# Mutating a minibinder against a plant ubiquitin-like protease domain

The surface this binder covers is a patch of nonpolar side chains, presented by short helices and loops and bordered by acidic residues. It belongs to a ubiquitin-like protease family profile domain-containing protein from flowering plants (Mesangiospermae), and the sequence shown may be just one domain. All structures and binding effects here are computed rather than measured, and may be mistaken.

Target: MRKSKADEKILSYNDVVLRRSDLHILSGPYFLNDRIIEFYFSYLSSCHPSQDILLVPPSIAFWIIQCPVAEALGDFIEPLHLPDKTLVIFPVNDNDDVDRAEGGSHWSLLAYYRNANLFVHHDSCRSMNAAPAKQLYKGIAGYMGSSGSASEASFLECTNSPMQDNGYDCGLYATAIARVICNWHVNHKNADTNDLWFSAVKEQVSPSAVASMRGEILALIRDLMARH

Starting binder: RRRRLSEAQQQRKYFRAARYNMREFHRRFKRNPAFRKIFKNADNMSDEEVEQLLDDNDEYLDDDDRRFFLNFVEFRKFFRRDDDDDDDDDQ

In silico complex, binder last:
Amino acid sequence: MRKSKADEKILSYNDVVLRRSDLHILSGPYFLNDRIIEFYFSYLSSCHPSQDILLVPPSIAFWIIQCPVAEALGDFIEPLHLPDKTLVIFPVNDNDDVDRAEGGSHWSLLAYYRNANLFVHHDSCRSMNAAPAKQLYKGIAGYMGSSGSASEASFLECTNSPMQDNGYDCGLYATAIARVICNWHVNHKNADTNDLWFSAVKEQVSPSAVASMRGEILALIRDLMARH
Amino acid sequence: RRRRLSEAQQQRKYFRAARYNMREFHRRFKRNPAFRKIFKNADNMSDEEVEQLLDDNDEYLDDDDRRFFLNFVEFRKFFRRDDDDDDDDDQ
Repeated sequence: MRKSKADEKILSYNDVVLRRSDLHILSGPYFLNDRIIEFYFSYLSSCHPSQDILLVPPSIAFWIIQCPVAEALGDFIEPLHLPDKTLVIFPVNDNDDVDRAEGGSHWSLLAYYRNANLFVHHDSCRSMNAAPAKQLYKGIAGYMGSSGSASEASFLECTNSPMQDNGYDCGLYATAIARVICNWHVNHKNADTNDLWFSAVKEQVSPSAVASMRGEILALIRDLMARH
Repeated sequence: RRRRLSEAQQQRKYFRAARYNMREFHRRFKRNPAFRKIFKNADNMSDEEVEQLLDDNDEYLDDDDRRFFLNFVEFRKFFRRDDDDDDDDDQ
């Protein structure tokens, strides 16, 4: 059988196509796939229409990591207009198989903030993705533009990120952290920037909040299906 | 051109095109070492110069590789920032 019920297209949201198998993933204790991450990133973008925030799709972040020729990176990165962005958020996956869209086992998050000129890696599994996150940083840092003659952006592996307490919620931790960072940026009142989003992330991204978020994403998809 | 895409619409259009081009780019670089050399030589070339480059390397490219390379050059041009009179607004 070339096409199963699991492959049935159930929703197209901002050109992200979700399938029935994606509902199954959200309904149980399963790893999120790149389609669900991309869907939620697209949803967050719609909630925060500010032009200075960029939420990068998983496939784009993956190909920046896996690009076989450094000279080609510019062709894929230039259209992102990174110098115009204050906040740029990348999902990080440990997939190293370019022929498989769903080959990885762990999601984490890399976030750039222009005012600190800093990339921060949040990993709910003790820096498991530090290597692919560092590779993404090395591929992208030179394209952020300069704040004058300032040095290239720095990289911080955040050791105090929220930690998952099960083996399958890493994608939900990544999306929850992304949500908190976006809300922090939009609602920031010029308070002390030394702490950035770290207190907000620590306070808001708990195991119970993450468990609730799985149901929230599923409900959101079902509501959108009913309106299309 | 009468209708302009919003920045969000243009970004989504880019993401669709980029997924295809990144996958095909990687597959071809993996399977055809000559493709890497040819790609490096194509930067900033006119359409006529690109066609000549592909003709000069015809023995290393099948018709499918040639078609992809031409499409990739168009992808690059289309998504290139073409707002020279708007550069001041970005600063």

The 91-residue binder lays its first helix across the target's Ile60, Trp63, Phe76 and Leu80, with helices 2 and 4 joining in. Every mutation is in the binder, and each step is compared with the working design, the best found up to then.

## Step 1: H26L

H26L is predicted to be tolerated, ranking about level with the starting design. His26, in helix 1, lies against the target's Trp63, Pro68 and Val98. Leucine keeps Trp63 and Val98 and trades Pro68 for Gln66, so these largely nonpolar surroundings seem to accept either residue. The mutation is not kept.

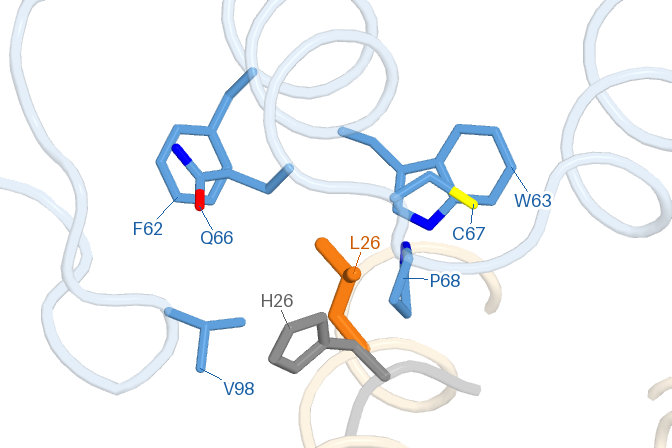
H26L beside the target's Trp63, Gln66, Pro68 and Val98, with the old side chain gray, the new one orange and target residues blue. The close-ups each come from a single predicted structure, whose polar contacts are dashed; some don't hold up in repeat predictions, and the text doesn't count them.

## Step 2: R19W

R19W underperforms in silico. Arg19, in helix 1, forms a salt bridge with the target's Glu38 and a hydrogen bond with Ser59. The variant cannot be placed reliably on the target, but a bulky, uncharged ring is plausibly a poor substitute at this polar spot. Arginine stays.

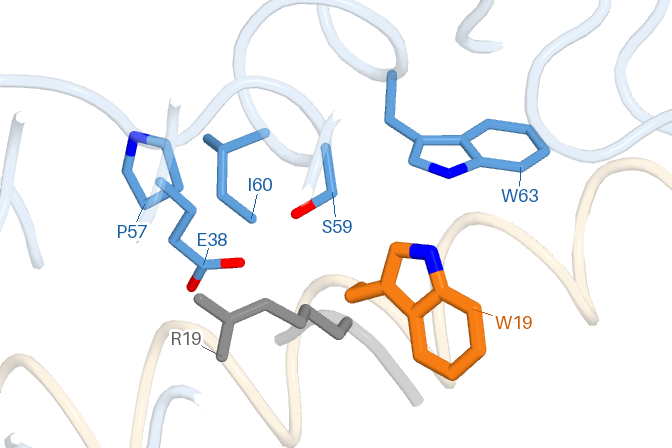
R19W near the target's Glu38, Ser59 and Trp63.

## Step 3: E7Q, K30H and F75T

Together, E7Q, K30H and F75T rank worse and are discarded. In helix 1, Glu7 and Lys30 form salt bridges with the target's Lys85 and Asp99, while Phe75 in helix 4 touches the target's Phe76. The mutations remove or weaken both charges and take away an aromatic ring. The variant's placement is uncertain, and no single change can be blamed.

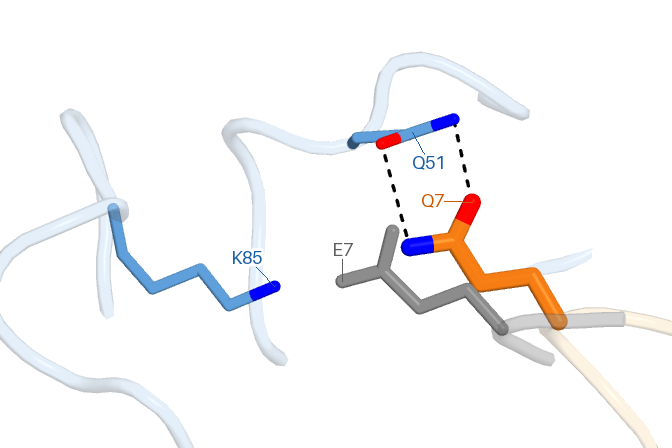
E7Q with the target's Gln51 and Lys85.

## Step 4: D43H

D43H outperforms the starting design in silico. Asp43, in a binder loop, has no lasting contact with the target, whereas histidine hydrogen-bonds to the target's Asp75. Removing a negative charge near that residue and Glu71 may also ease repulsion. The binder's Tyr14 and Asn21 gain side-chain contact with the target's Phe76, though contacts with Ile60 are lost. This becomes the working design.

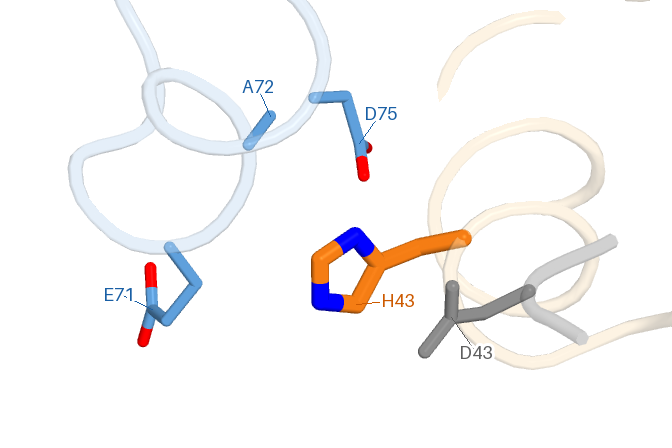
D43H beside the target's Glu71, Ala72 and Asp75.

## Step 5: H26L

With His43 present, H26L ranks worse. In this background, His26 hydrogen-bonds to the backbone of the target's Gln66. Leucine keeps the same neighbors and adds the target's Phe62, but its side chain cannot make that bond, and the binder's Arg19 loses its bond to Ser59 as well. The missing Gln66 bond may explain the difference from step 1. Histidine remains.

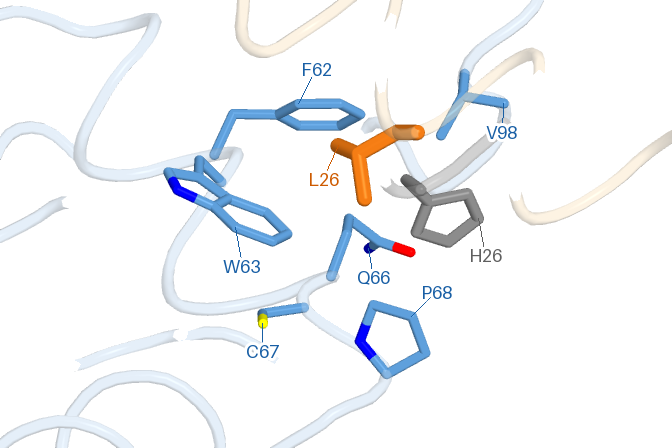
H26L among the target's Phe62, Trp63, Gln66, Pro68 and Val98.

## Step 6: R2K

R2K is predicted to be tolerated, with essentially no change in rank. Neither arginine nor lysine at this loop position engages the target consistently, and the charge is conserved. The working design is unchanged.

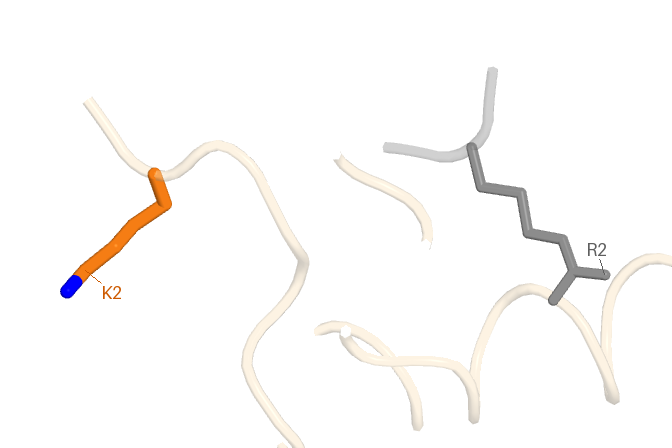
R2K, with the old binder overlaid on the new pose and no target residue near enough to draw.

## Step 7: M22S

M22S is predicted to be severely damaging. Met22, in the middle of helix 1, rests against the target's Trp63 and Phe76. Serine is too short and polar to replace a flexible nonpolar chain there, and it favors helices less. Either effect could contribute, although no dependable model of this complex emerges. Methionine is retained.

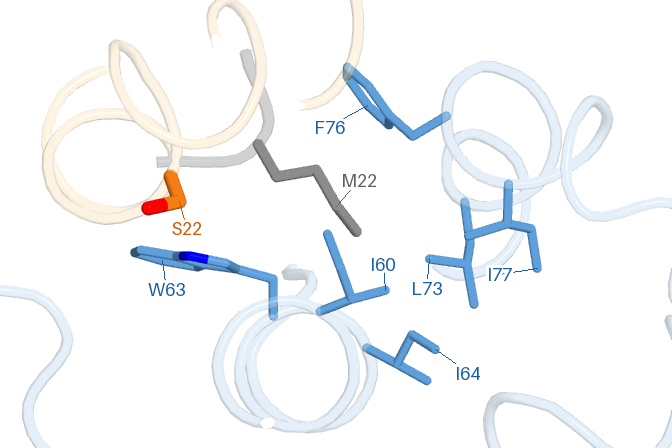
M22S overlaid on the earlier pose, near the target's Ile60, Trp63 and Phe76.

## Step 8: Y14F, N21Y and R28Y

The helix 1 combination of Y14F, N21Y and R28Y ranks far worse and is dropped. Phe14 preserves the contacts of Tyr14 with the target's Phe76, Pro79 and Leu80, but lacks the hydroxyl that bonds to the Phe76 backbone. Tyr21 touches Phe76, as Asn21 does, and neither residue at position 28 holds a contact. The binder's His26 also loses its Gln66 bond. These modest differences neither explain so large a fall nor identify its source.

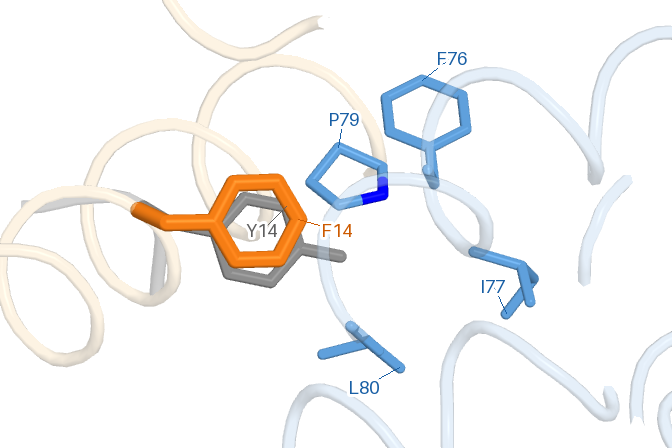
Y14F against the target's Phe76, Pro79 and Leu80.

## Step 9: Y14F, F25L and H26L

Combining Y14F, F25L and H26L is predicted to be advantageous. Phe14 again keeps the nonpolar contacts while giving up the hydrogen bond. Further along helix 1, Phe25 spans the target's Pro68, Val69, Ala72 and Phe76, whereas Leu25 sits against Trp63 and Phe76. Leu26 gives up Gln66 but keeps Trp63, Pro68 and Val98. The binder's Ala18 now reaches Phe76, and its Phe15 regains Ile60.

The neighboring leucines may fit around Trp63 better as a pair, which would reconcile this result with the earlier H26L steps. The credit belongs to the set, however, and all three enter the working design.

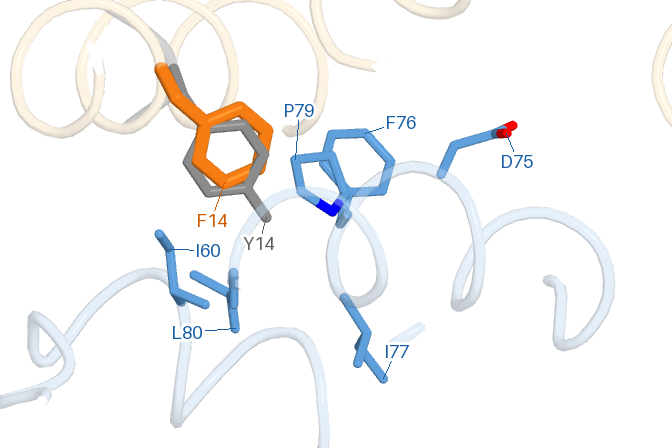
Y14F with the target's Phe76, Pro79 and Leu80 nearby.

## Step 10: E7S, N21E and F72M

E7S, N21E and F72M together underperform by a wide margin in silico. Glu7 now hydrogen-bonds to the target's Gln51 and pairs with Lys85, and serine reaches neither. Glu21 loses the contact Asn21 makes with the target's Phe76 and adds negative charge to a helix facing an acid-rimmed patch. In helix 4, Met72 keeps Phe76 but loses the contact Phe72 makes with the target's Asp75. Any of these losses could matter, and none of the mutations is kept.

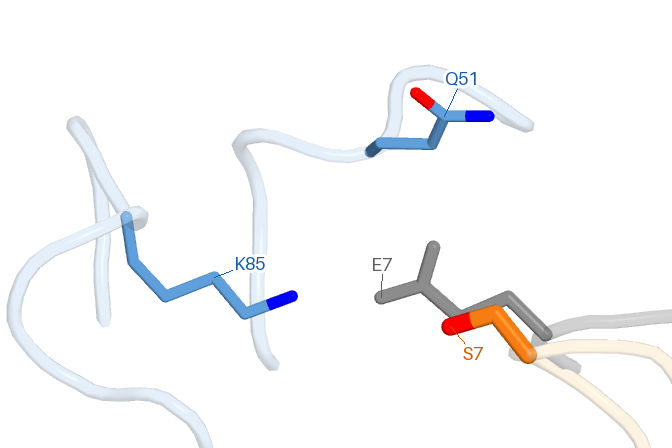
E7S near the target's Gln51 and Lys85.

## Step 11: R36E

R36E ranks worse. Arg36, in helix 2, hydrogen-bonds to the backbone of the target's Pro68. Glutamate still touches that proline but cannot donate a hydrogen bond, and the reversed charge probably suits this acidic surface less well. Arginine stays.

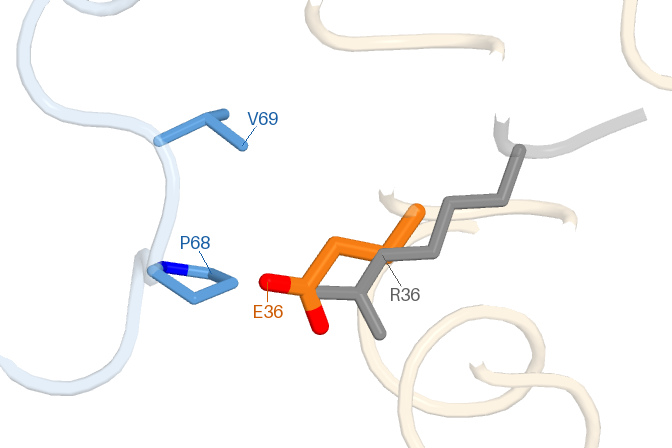
R36E beside the target's Pro68 and Val69.

## Step 12: K40W

K40W is predicted to be highly damaging. Lys40, in helix 2, lies along the target's Val69 and Glu71. Tryptophan instead meets the target's Trp63, Cys67, Pro68, Ala72 and Phe76, and the binder shifts, pulling its Phe14, Ala18 and Asn21 off Phe76. The ring seems to gain its contacts at the expense of helix 1, so more contacts for one residue need not improve the interface. Lysine is retained.

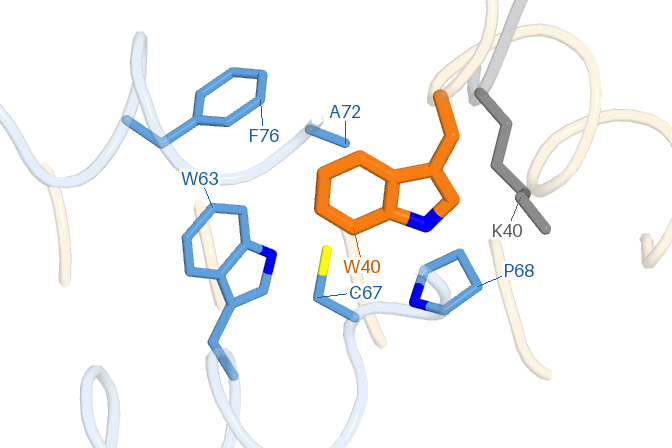
K40W near the target's Trp63, Pro68 and Phe76, with the old binder overlaid on the new pose.

## Step 13: L25R

L25R ranks far worse and is set aside. Leu25 contacts the target's Trp63 and Phe76, while the arginine variant has no well-defined position on the target. A likely reason is the cost of stripping water from a charged group to fit it into this nonpolar site.

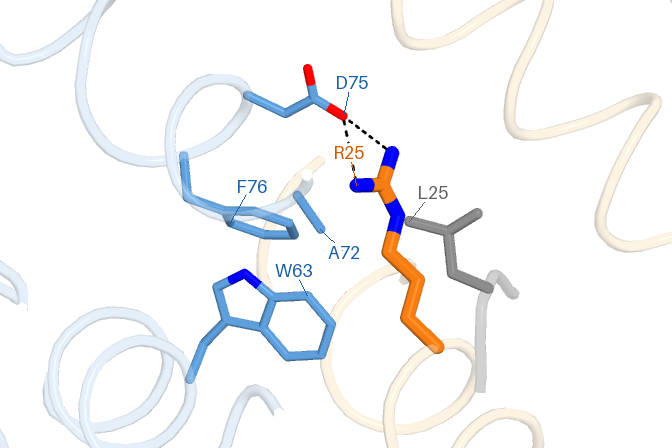
L25R among the target's Trp63, Ala72, Asp75 and Phe76.

## Step 14: E7Q, L25A and K30F

In silico, the trio E7Q, L25A and K30F underperforms heavily. Gln7 touches the target's Gln51 and His81 but loses the hydrogen bond and salt bridge of Glu7. Ala25 keeps Trp63 but falls short of Phe76. Phe30 exchanges the salt bridge with the target's Asp99 for contact with Pro68 and Val98. Poorer central packing and lost charge pairs are both plausible causes, and this step cannot separate them. The working design stands.

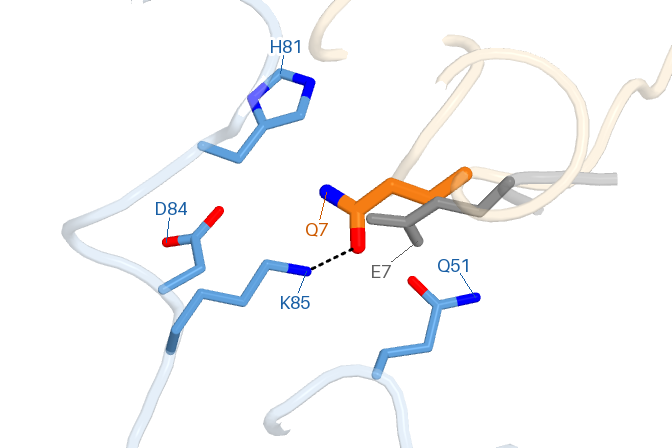
E7Q near the target's Gln51, His81, Asp84 and Lys85.

## Step 15: F72Y

F72Y outperforms the working design in silico and is kept. Phe72, in helix 4, lies against the target's Asp75 and Phe76. Tyrosine preserves both contacts and adds a hydrogen bond to Asp75, which probably explains the gain: the ring suits the nonpolar patch and the hydroxyl suits its acidic edge. The binder's Glu7 loses its salt bridge to Lys85, suggesting that this pair is dispensable.

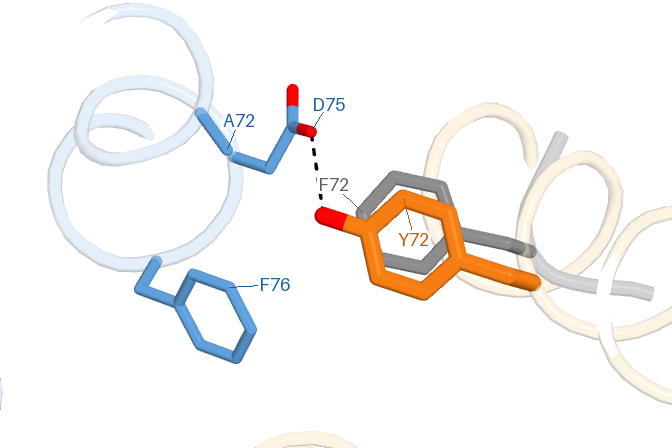
F72Y beside the target's Ala72, Asp75 and Phe76.

## The design with Y14F, F25L, H26L, D43H and F72Y

The best design overall carries these five mutations. It ranks far better than the start, and its interface is predicted with confidence.

Final binder: RRRRLSEAQQQRKFFRAARYNMRELLRRFKRNPAFRKIFKNAHNMSDEEVEQLLDDNDEYLDDDDRRFFLNYVEFRKFFRRDDDDDDDDDQ

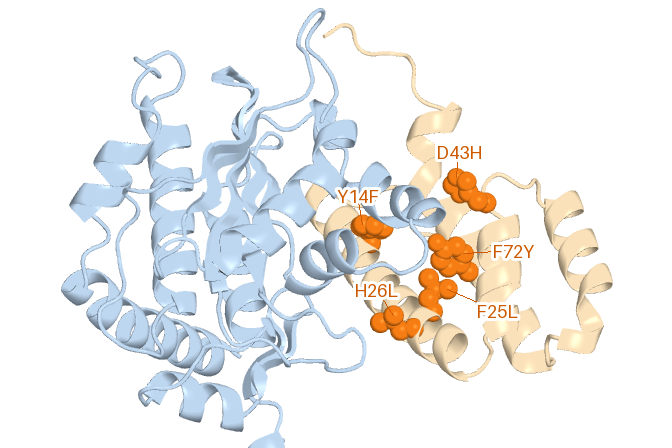
The final complex, with the target pale blue, the binder pale orange and the mutated side chains as orange spheres.

## What this target wants

The predictions favor a nonpolar face on helix 1 covering the target's Trp63 and Phe76. The binder's Met22 and a sizable nonpolar residue at position 25 have the clearest support. Phe14, Leu25 and Leu26 are favored as a set, while Phe15, Phe29, Phe39, Phe75 and Phe79 extend the modelled contact without having been tested singly.

At the rim, the predictions favor hydrogen-bond donors and positive charges. The binder's Arg19 pairs with the target's Glu38, and Lys30 with Asp99. Arg36 bonds to the Pro68 backbone, Lys40 lies beside Glu71, and Tyr72 bonds to Asp75. His43 ends up bonded to the Glu71 backbone, so its benefit may not depend on one partner.

The changes to avoid, according to these predictions, are serine at binder position 22, arginine at 25, glutamate at 36 and tryptophan at 19 or 40. Mutations that fare poorly in one background should be judged afresh when their neighbors change.